# Side-chain preferences of a minibinder against a Thermoproteaceae histidine kinase

The starting design is a 63-residue minibinder with two helices, and how it sits on its target, a histidine kinase from Thermoproteaceae, cannot be predicted reliably. All structures and outcomes below are computed from a structural model, plausible but untested by experiment.

Target sequence: MRIKELIKDGVISCKTTDPITCAVAKMYMNNVGSVLITDENEKPAGIFTERDLVRVVAEGINLDTPLVKVMSRKLITANASESIVSAAMKMIENNIRHLPVVEENRAIGMISIRDLVRALMTQELAYP

Starting binder sequence: PSLEDVFIALMRPFLAEYLAVKAEAERRGVSPEEFARIKEAMEERDVAIFVVKMKEAQRAMSQ

Predicted structure:
């Protein structure tokens, strides 16, 4: 099974120029722990997580601040054609629980450890 | 422990094996195409094992 098959339509993201409140609102509305940050061409630029939000609040940073100033730029991604196991190994190696998925240098979605577990648990073992 | 924690625990030894195989392949000068086939074979084996072990863990938790 390839991780592209786990992706629902629509990327939960904000632009680099959007305020922190964009990311916070999307985390709340979509019940997710992270939001992908893209540039004007929808290329992945960074990620903003609940850990980042804790840091921002602790440092007293105004929530109208553009995401580009506070986002995590060290973005680990997976190709849409990667397997569930390959994606999981990448998450564990990098100590991350959310992994943006790209195809042709465009963000097409985000997967989590929970998504991978759910997919494996519902997968029928039709293997020889 | 949650099923996610079980999954992470099961994945750690497979990651260690994968990295060891990758390092050995690099030392031997294995082509990228040949290594891709090795990686795919390891993953196909591991998916079946993960599904079985995850279902066993889920059953053990539902007492």
């Amino acid at each position: 099974m390839r991780i592209k098959e786990l992706i629902k339509d629509g990327v939960i993201s904000c632009k680099t120029t959007d305020p922190i409140t964009c990311a916070v609102a999307k985390m709340y509305m979509n019940n997710v722990g992270s939001v992908l940050i893209t540039d004007e061409n929808e290329k992945p630029a960074g990620i903003f997580t609940e850990r980042d939000l804790v840091r921002v609040v602790a440092e007293g940073i105004n929530l109208d601040t553009p995401l580009v100033k506070v986002m995590s730029r060290k973005l680990i991604t997976a190709n849409a054609s990667e397997s569930i196991v390959s994606a999981a190994m990448k998450m564990i190696e990098n100590n991350i629980r959310h992994l943006p998925v790209v195809e042709e240098n465009r963000a097409i979605g985000m997967i989590s450890i929970r998504d991978l577990v759910r997919a494996l648990m519902t997968q029928e073992l039709a293997y020889p | 422990p949650s099923l996610e924690d079980v999954f992470i625990a099961l994945m750690r030894p497979f990651l260690a094996e994968y990295l060891a195989v990758k390092a050995e392949a690099e030392r031997r000068g294995v082509s990228p195409e040949e290594f891709a086939r090795i990686k795919e074979a390891m993953e196909e084996r591991d998916v079946a094992i993960f599904v079985v072990k995850m279902k066993e863990a889920q059953r053990a938790m539902s007492q």

Each trial makes replacements in the binder and is compared with the running best, initially the starting design.

## 1. M54P

M54P, in helix 2, is predicted to weaken binding. Neither design can be placed reliably on the target, so contacts offer no explanation. Proline lacks a backbone amide hydrogen and may disrupt the helix.

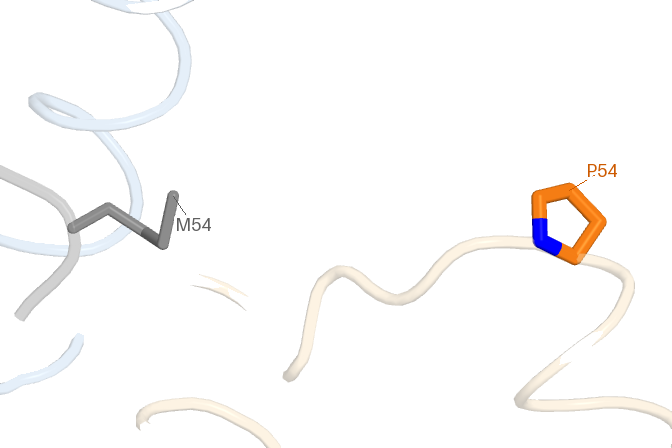
M54P with the old binder laid onto the new pose; close-ups show old side chains in gray, new ones in orange and target residues in blue, though none is near enough here. Dashes in these pictures mark polar contacts in a single prediction; only those that persist from model to model count as bonds in the text.

## 2. M11L and E43L

Together, M11L in helix 1 and E43L in helix 2 rank lower than the start. The first introduces a branched side chain and the second removes a charge. The binder's placement remains uncertain, and their effects cannot be separated.

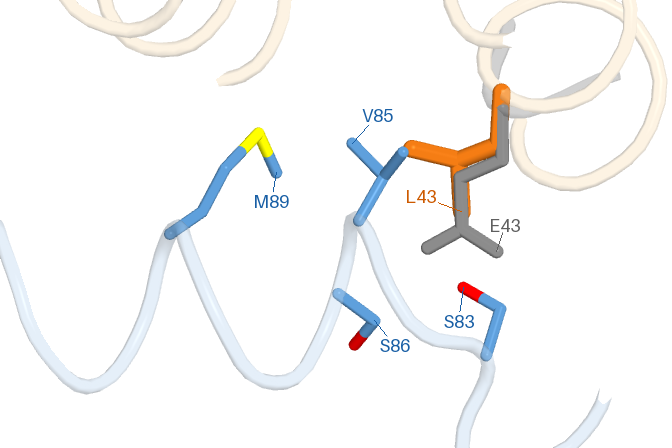
E43L with target S83, V85, S86 and M89.

## 3. F14M and D46N

F14M with D46N is expected to enhance affinity, and both are carried forward. The binder now has a defined placement: M14 in helix 1 grazes target M89, while N46 in helix 2 makes no consistent contact. A more flexible side chain or the loss of a charge may ease the fit, but neither replacement is tested alone.

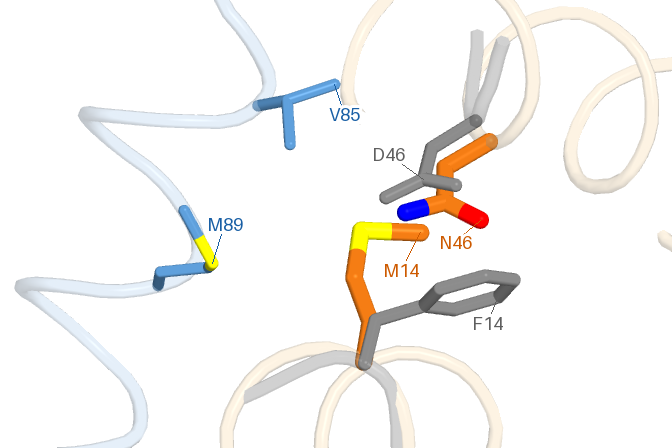
F14M and D46N with target V85 and M89.

## 4. E43N

E43N is inferior by the score. The binder's glutamate hydrogen-bonds to target S83 and lies against V85, whereas the asparagine variant has no dependable placement. Its shorter, neutral side chain may be unable to serve both partners.

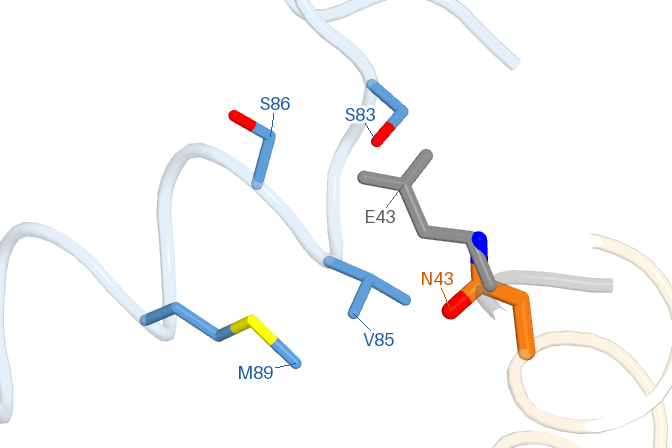
E43N beside target S83, V85, S86 and M89.

## 5. E4D and Y18R

E4D and Y18R, both in helix 1, are predicted to weaken binding greatly. Binder E4 forms a salt bridge with target R97 and rests against I113 and R114, while binder Y18 meets target M89. After replacement the binding mode is unresolved. Aspartate may keep the charge without the reach, and arginine may be a poor neighbour for a nonpolar methionine.

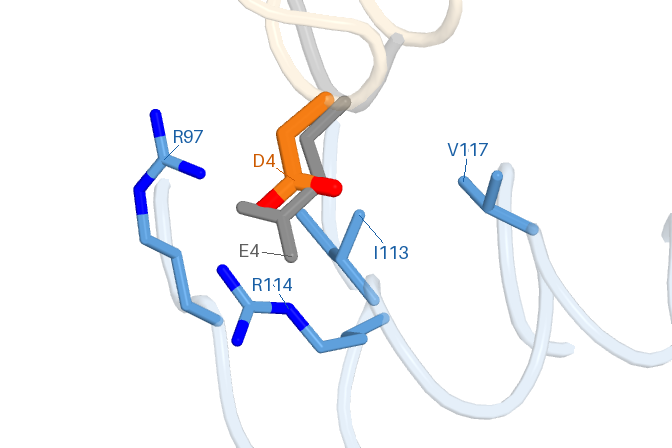
E4D with target R97, I113, R114 and V117.

## 6. M11L

M11L alone ranks far lower than the running best. The binder's methionine nestles among target A88, M89 and I92, and with leucine the complex becomes uncertain. Both residues are hydrophobic and similar in size, which suggests that this patch needs the shape of a flexible, unbranched chain.

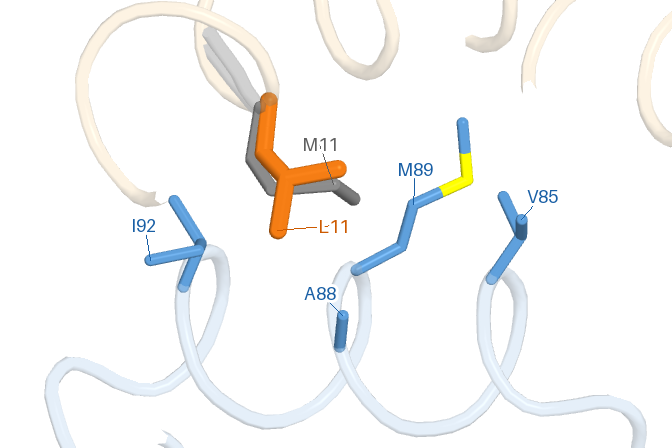
M11L among target V85, A88, M89 and I92.

## 7. I8T

I8T, in helix 1, is expected to reduce affinity sharply. The isoleucine makes a hydrophobic contact with target I92, and the variant cannot be positioned with confidence. Threonine is similarly branched but smaller and polar, so it probably covers this nonpolar surface less well.

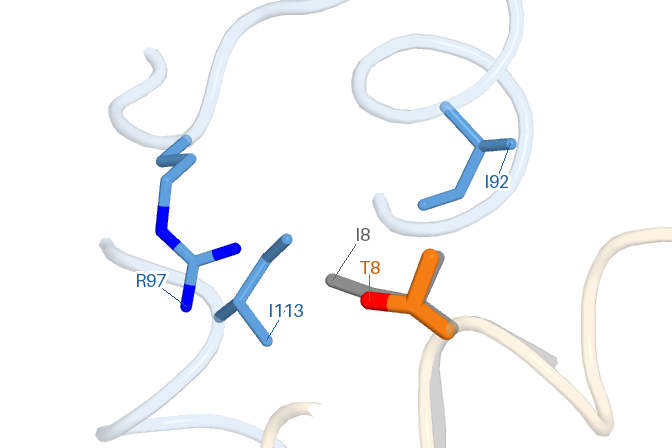
I8T with target I92, R97 and I113.

## 8. M54F

M54F is far inferior by the score. Binder M54 lies against target V117 and M121, but phenylalanine leaves the arrangement in doubt. A rigid ring may not fit where methionine can bend along the target helix.

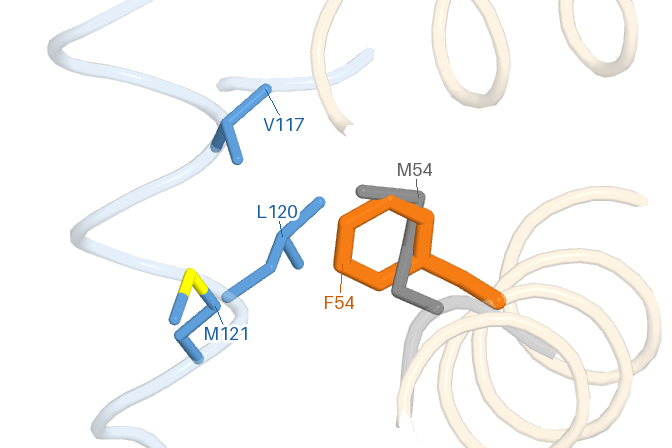
M54F beside target V117, L120 and M121.

## 9. F7V and Q58Y

Combining F7V and Q58Y is predicted to weaken binding markedly. In helix 1, F7 fills a hydrophobic site formed by target A88, I113, L116, V117 and L120; in helix 2, Q58 leans on target M121. No reliable placement survives the changes. Valine plausibly underfills the site, although the bulky tyrosine may also contribute.

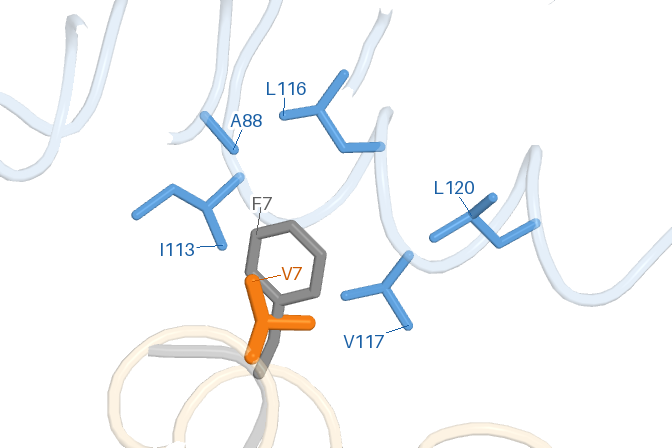
F7V among target A88, I113, L116, V117 and L120.

## 10. E43T and Q58Y

The variant carrying E43T and Q58Y ranks far lower. The original side chains reach target S83 and V85 from position 43 and target M121 from position 58, while the new contacts cannot be assigned. Threonine may be too short for the hydrogen bond, but its share of the loss is unknown.

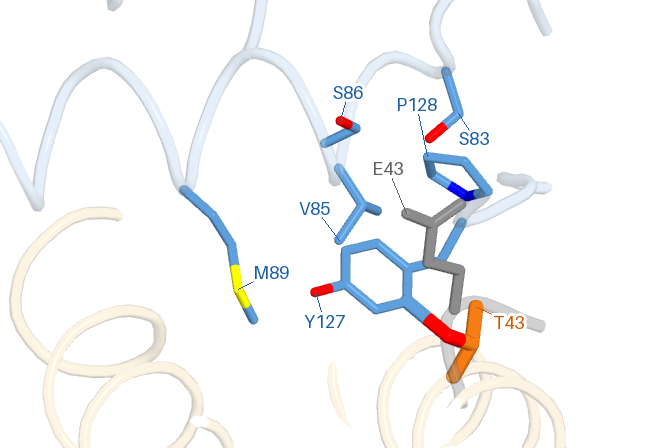
E43T with target S83, V85, S86, M89, Y127 and P128.

## 11. Y18F and F50A

Y18F with F50A is expected to enhance affinity greatly, and this variant becomes the running best. Binder F18 keeps the contact with target M89. In helix 2, F50 only brushes target V85, and A50 likewise skims L120. Binder V47 gains target V85, while binder M11 and M54 lose target M89 and M121, respectively. Removing a bulky ring may let helix 2 settle better, though the gain belongs to the pair.

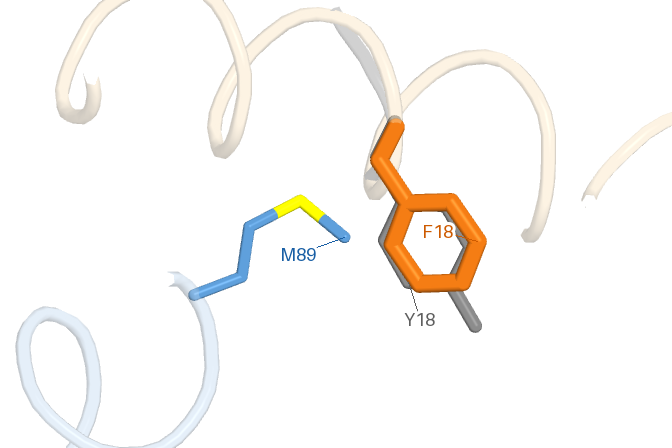
Y18F against target M89.

## 12. E26K and V51I

E26K and V51I leave the ranking essentially unchanged and are not retained. Position 26, in helix 1, has no lasting target contact with either charge. Position 51, in helix 2, trades target L125 for Q123, and binder I8 loses target I92. These shifts appear to be minor or to offset one another.

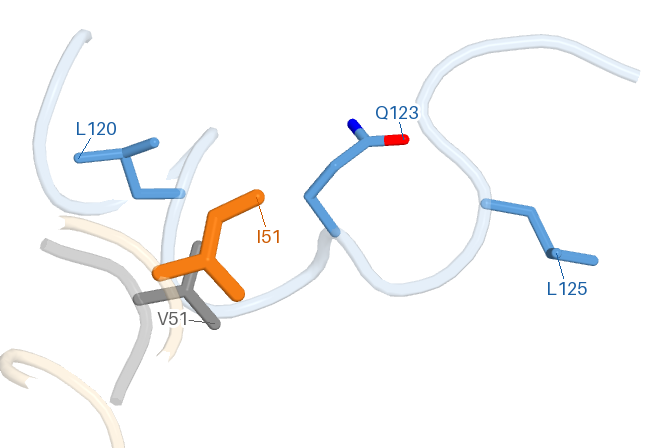
V51I with target L120, Q123 and L125.

## 13. F7L and I8M

F7L plus I8M is far inferior by the score. Binder L7 keeps target I113, L116, V117 and L120 but no longer reaches A88, while binder M8 keeps target I92 and adds I113. Binder L3 and A50 settle against target V117 and L120, respectively, but the salt bridge from binder E4 to target R97 disappears. The added nonpolar contacts apparently cannot make up for the lost ring and charge pair.

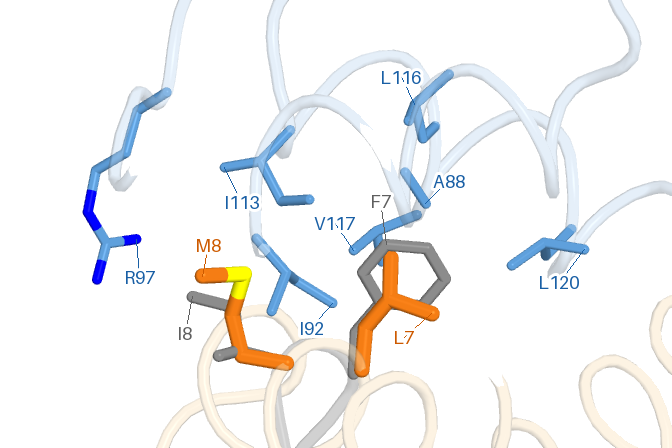
F7L and I8M with target A88, I92, R97, I113, L116, V117 and L120.

## 14. M11D and M14F

M11D and M14F are expected to reduce affinity substantially. Beforehand, binder M11 contacts target A88 and binder M14 just reaches target M89; afterwards the placement is unclear. Burying aspartate against a nonpolar patch is probably costly, and restoring the starting phenylalanine may add to the penalty.

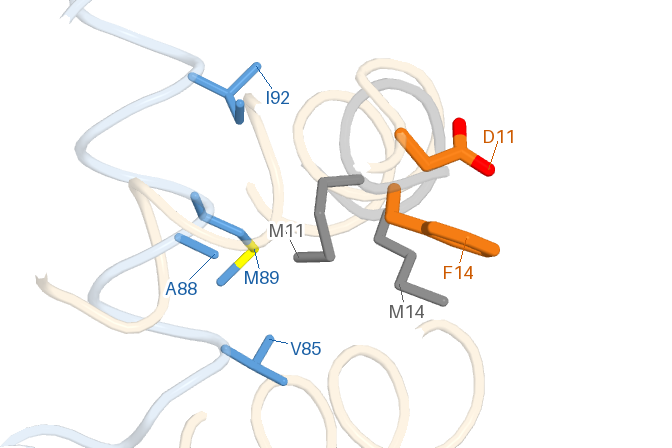
M11D and M14F, laid onto the earlier design's pose, with target V85, A88, M89 and I92.

## 15. R12F

R12F, in helix 1, is predicted to weaken binding severely. The arginine has only a glancing contact with target I92, yet its replacement leaves no trustworthy binding mode. The contacts do not explain so large an effect.

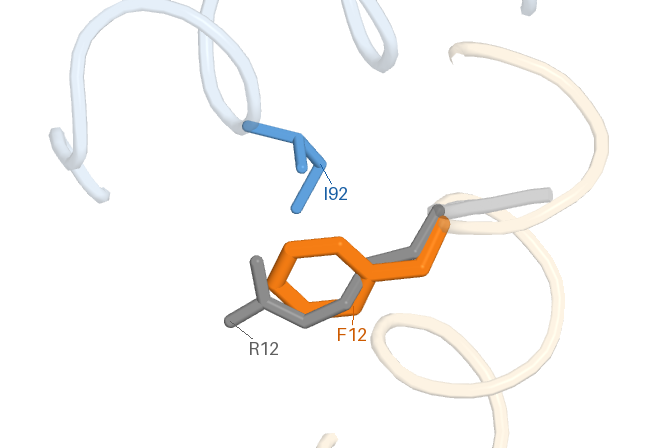
R12F near target I92.

## 16. I8N and V51I

With I8N and V51I, the design ranks far lower. Binder I8 and V51 contact target I92 and L125, respectively, whereas the variant's interface is undetermined. V51I is tolerated in trial 12, so the polar asparagine is the likelier cause, consistent with I8T.

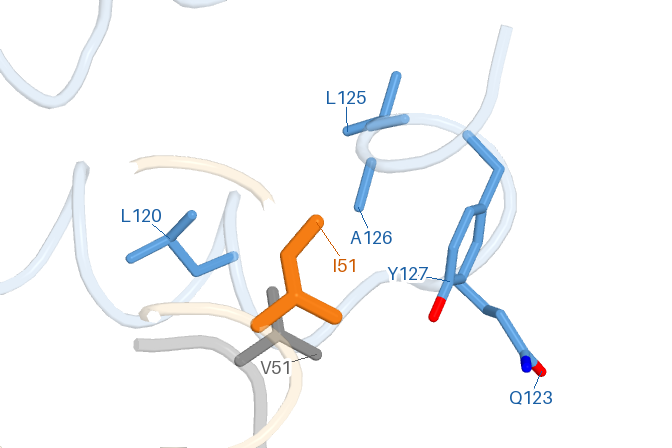
V51I with target L120, Q123, L125, A126 and Y127.

## 17. V47E

V47E, in helix 2, is predicted to strengthen binding and joins the running best. Glutamate preserves valine's contact with target V85 and adds hydrogen bonds to target Q123 and the backbone of target M1. Binder E43 also comes against target S86, and binder A50 against target L120. The longer side chain seems to suit this mixed surface, offering a nonpolar stem and a hydrogen-bonding tip.

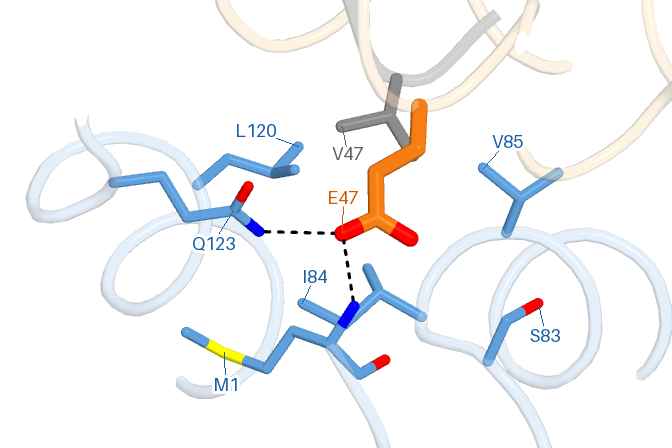
V47E with target M1, S83, I84, V85, L120 and Q123.

## 18. E47D

E47D is expected to reduce affinity. Aspartate still touches target V85 and now hydrogen-bonds to its backbone, but gives up the bonds to target M1 and Q123. Binder E43 also loses target S83 and V85. Since the charge is unchanged, side-chain length is the probable cause.

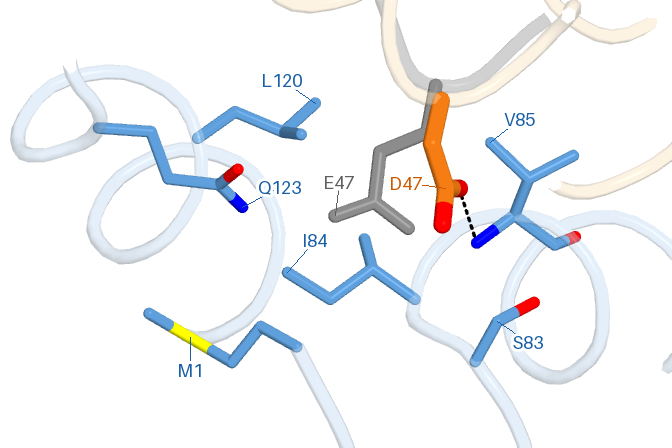
E47D with target M1, S83, I84, V85, L120 and Q123.

## 19. F18Y and F35M

F18Y with F35M ranks about level with the running best and is not retained. Either ring at position 18 meets target M89, position 35 in helix 2 has no persistent target partner, and binder K39 gains a hydrogen bond to target S86. The apparent indifference to the hydroxyl hints, without proof, that F50A matters more in trial 11.

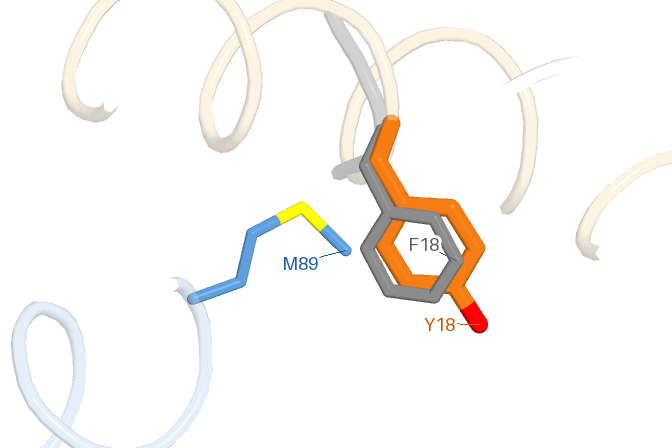
F18Y against target M89.

## The best design and what the target favors

The overall best design carries F14M, Y18F, D46N, V47E and F50A, and ranks far higher than the start, with a confidently predicted interface.

Final binder sequence: PSLEDVFIALMRPMLAEFLAVKAEAERRGVSPEEFARIKEAMEERNEAIAVVKMKEAQRAMSQ

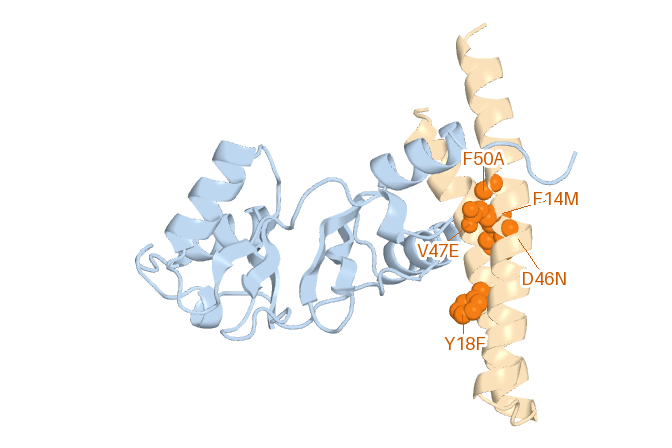
The final complex, with the target in pale blue, the binder in pale orange and side chains that differ from the start as orange spheres.

Along helix 1, the predictions favor a closely fitted hydrophobic face: phenylalanine at position 7 for the site around target A88 and L116, isoleucine at 8 for target I92, and methionine at 11 for target A88 and I92. Binder L15 and an aromatic ring at 18 extend this face over target M89, while glutamate at 4 pairs with target R97 and R114.

Along helix 2, they favor the reach of glutamate, at 43 for target S83 and at 47 for target M1 and Q123, with both lying against target V85. A small residue at 50 appears to suit target L120, and binder K55 and Q58 meet target M121. Methionine at 54 and arginine at 12 outrank their tested alternatives, although neither is a main contact in the final complex.

The predictions argue against shortening the interface glutamates, placing polar groups on the hydrophobic face or putting proline in helix 2. Even conservative replacements such as M11L and E47D rank lower, so shape and reach appear to matter alongside chemical class.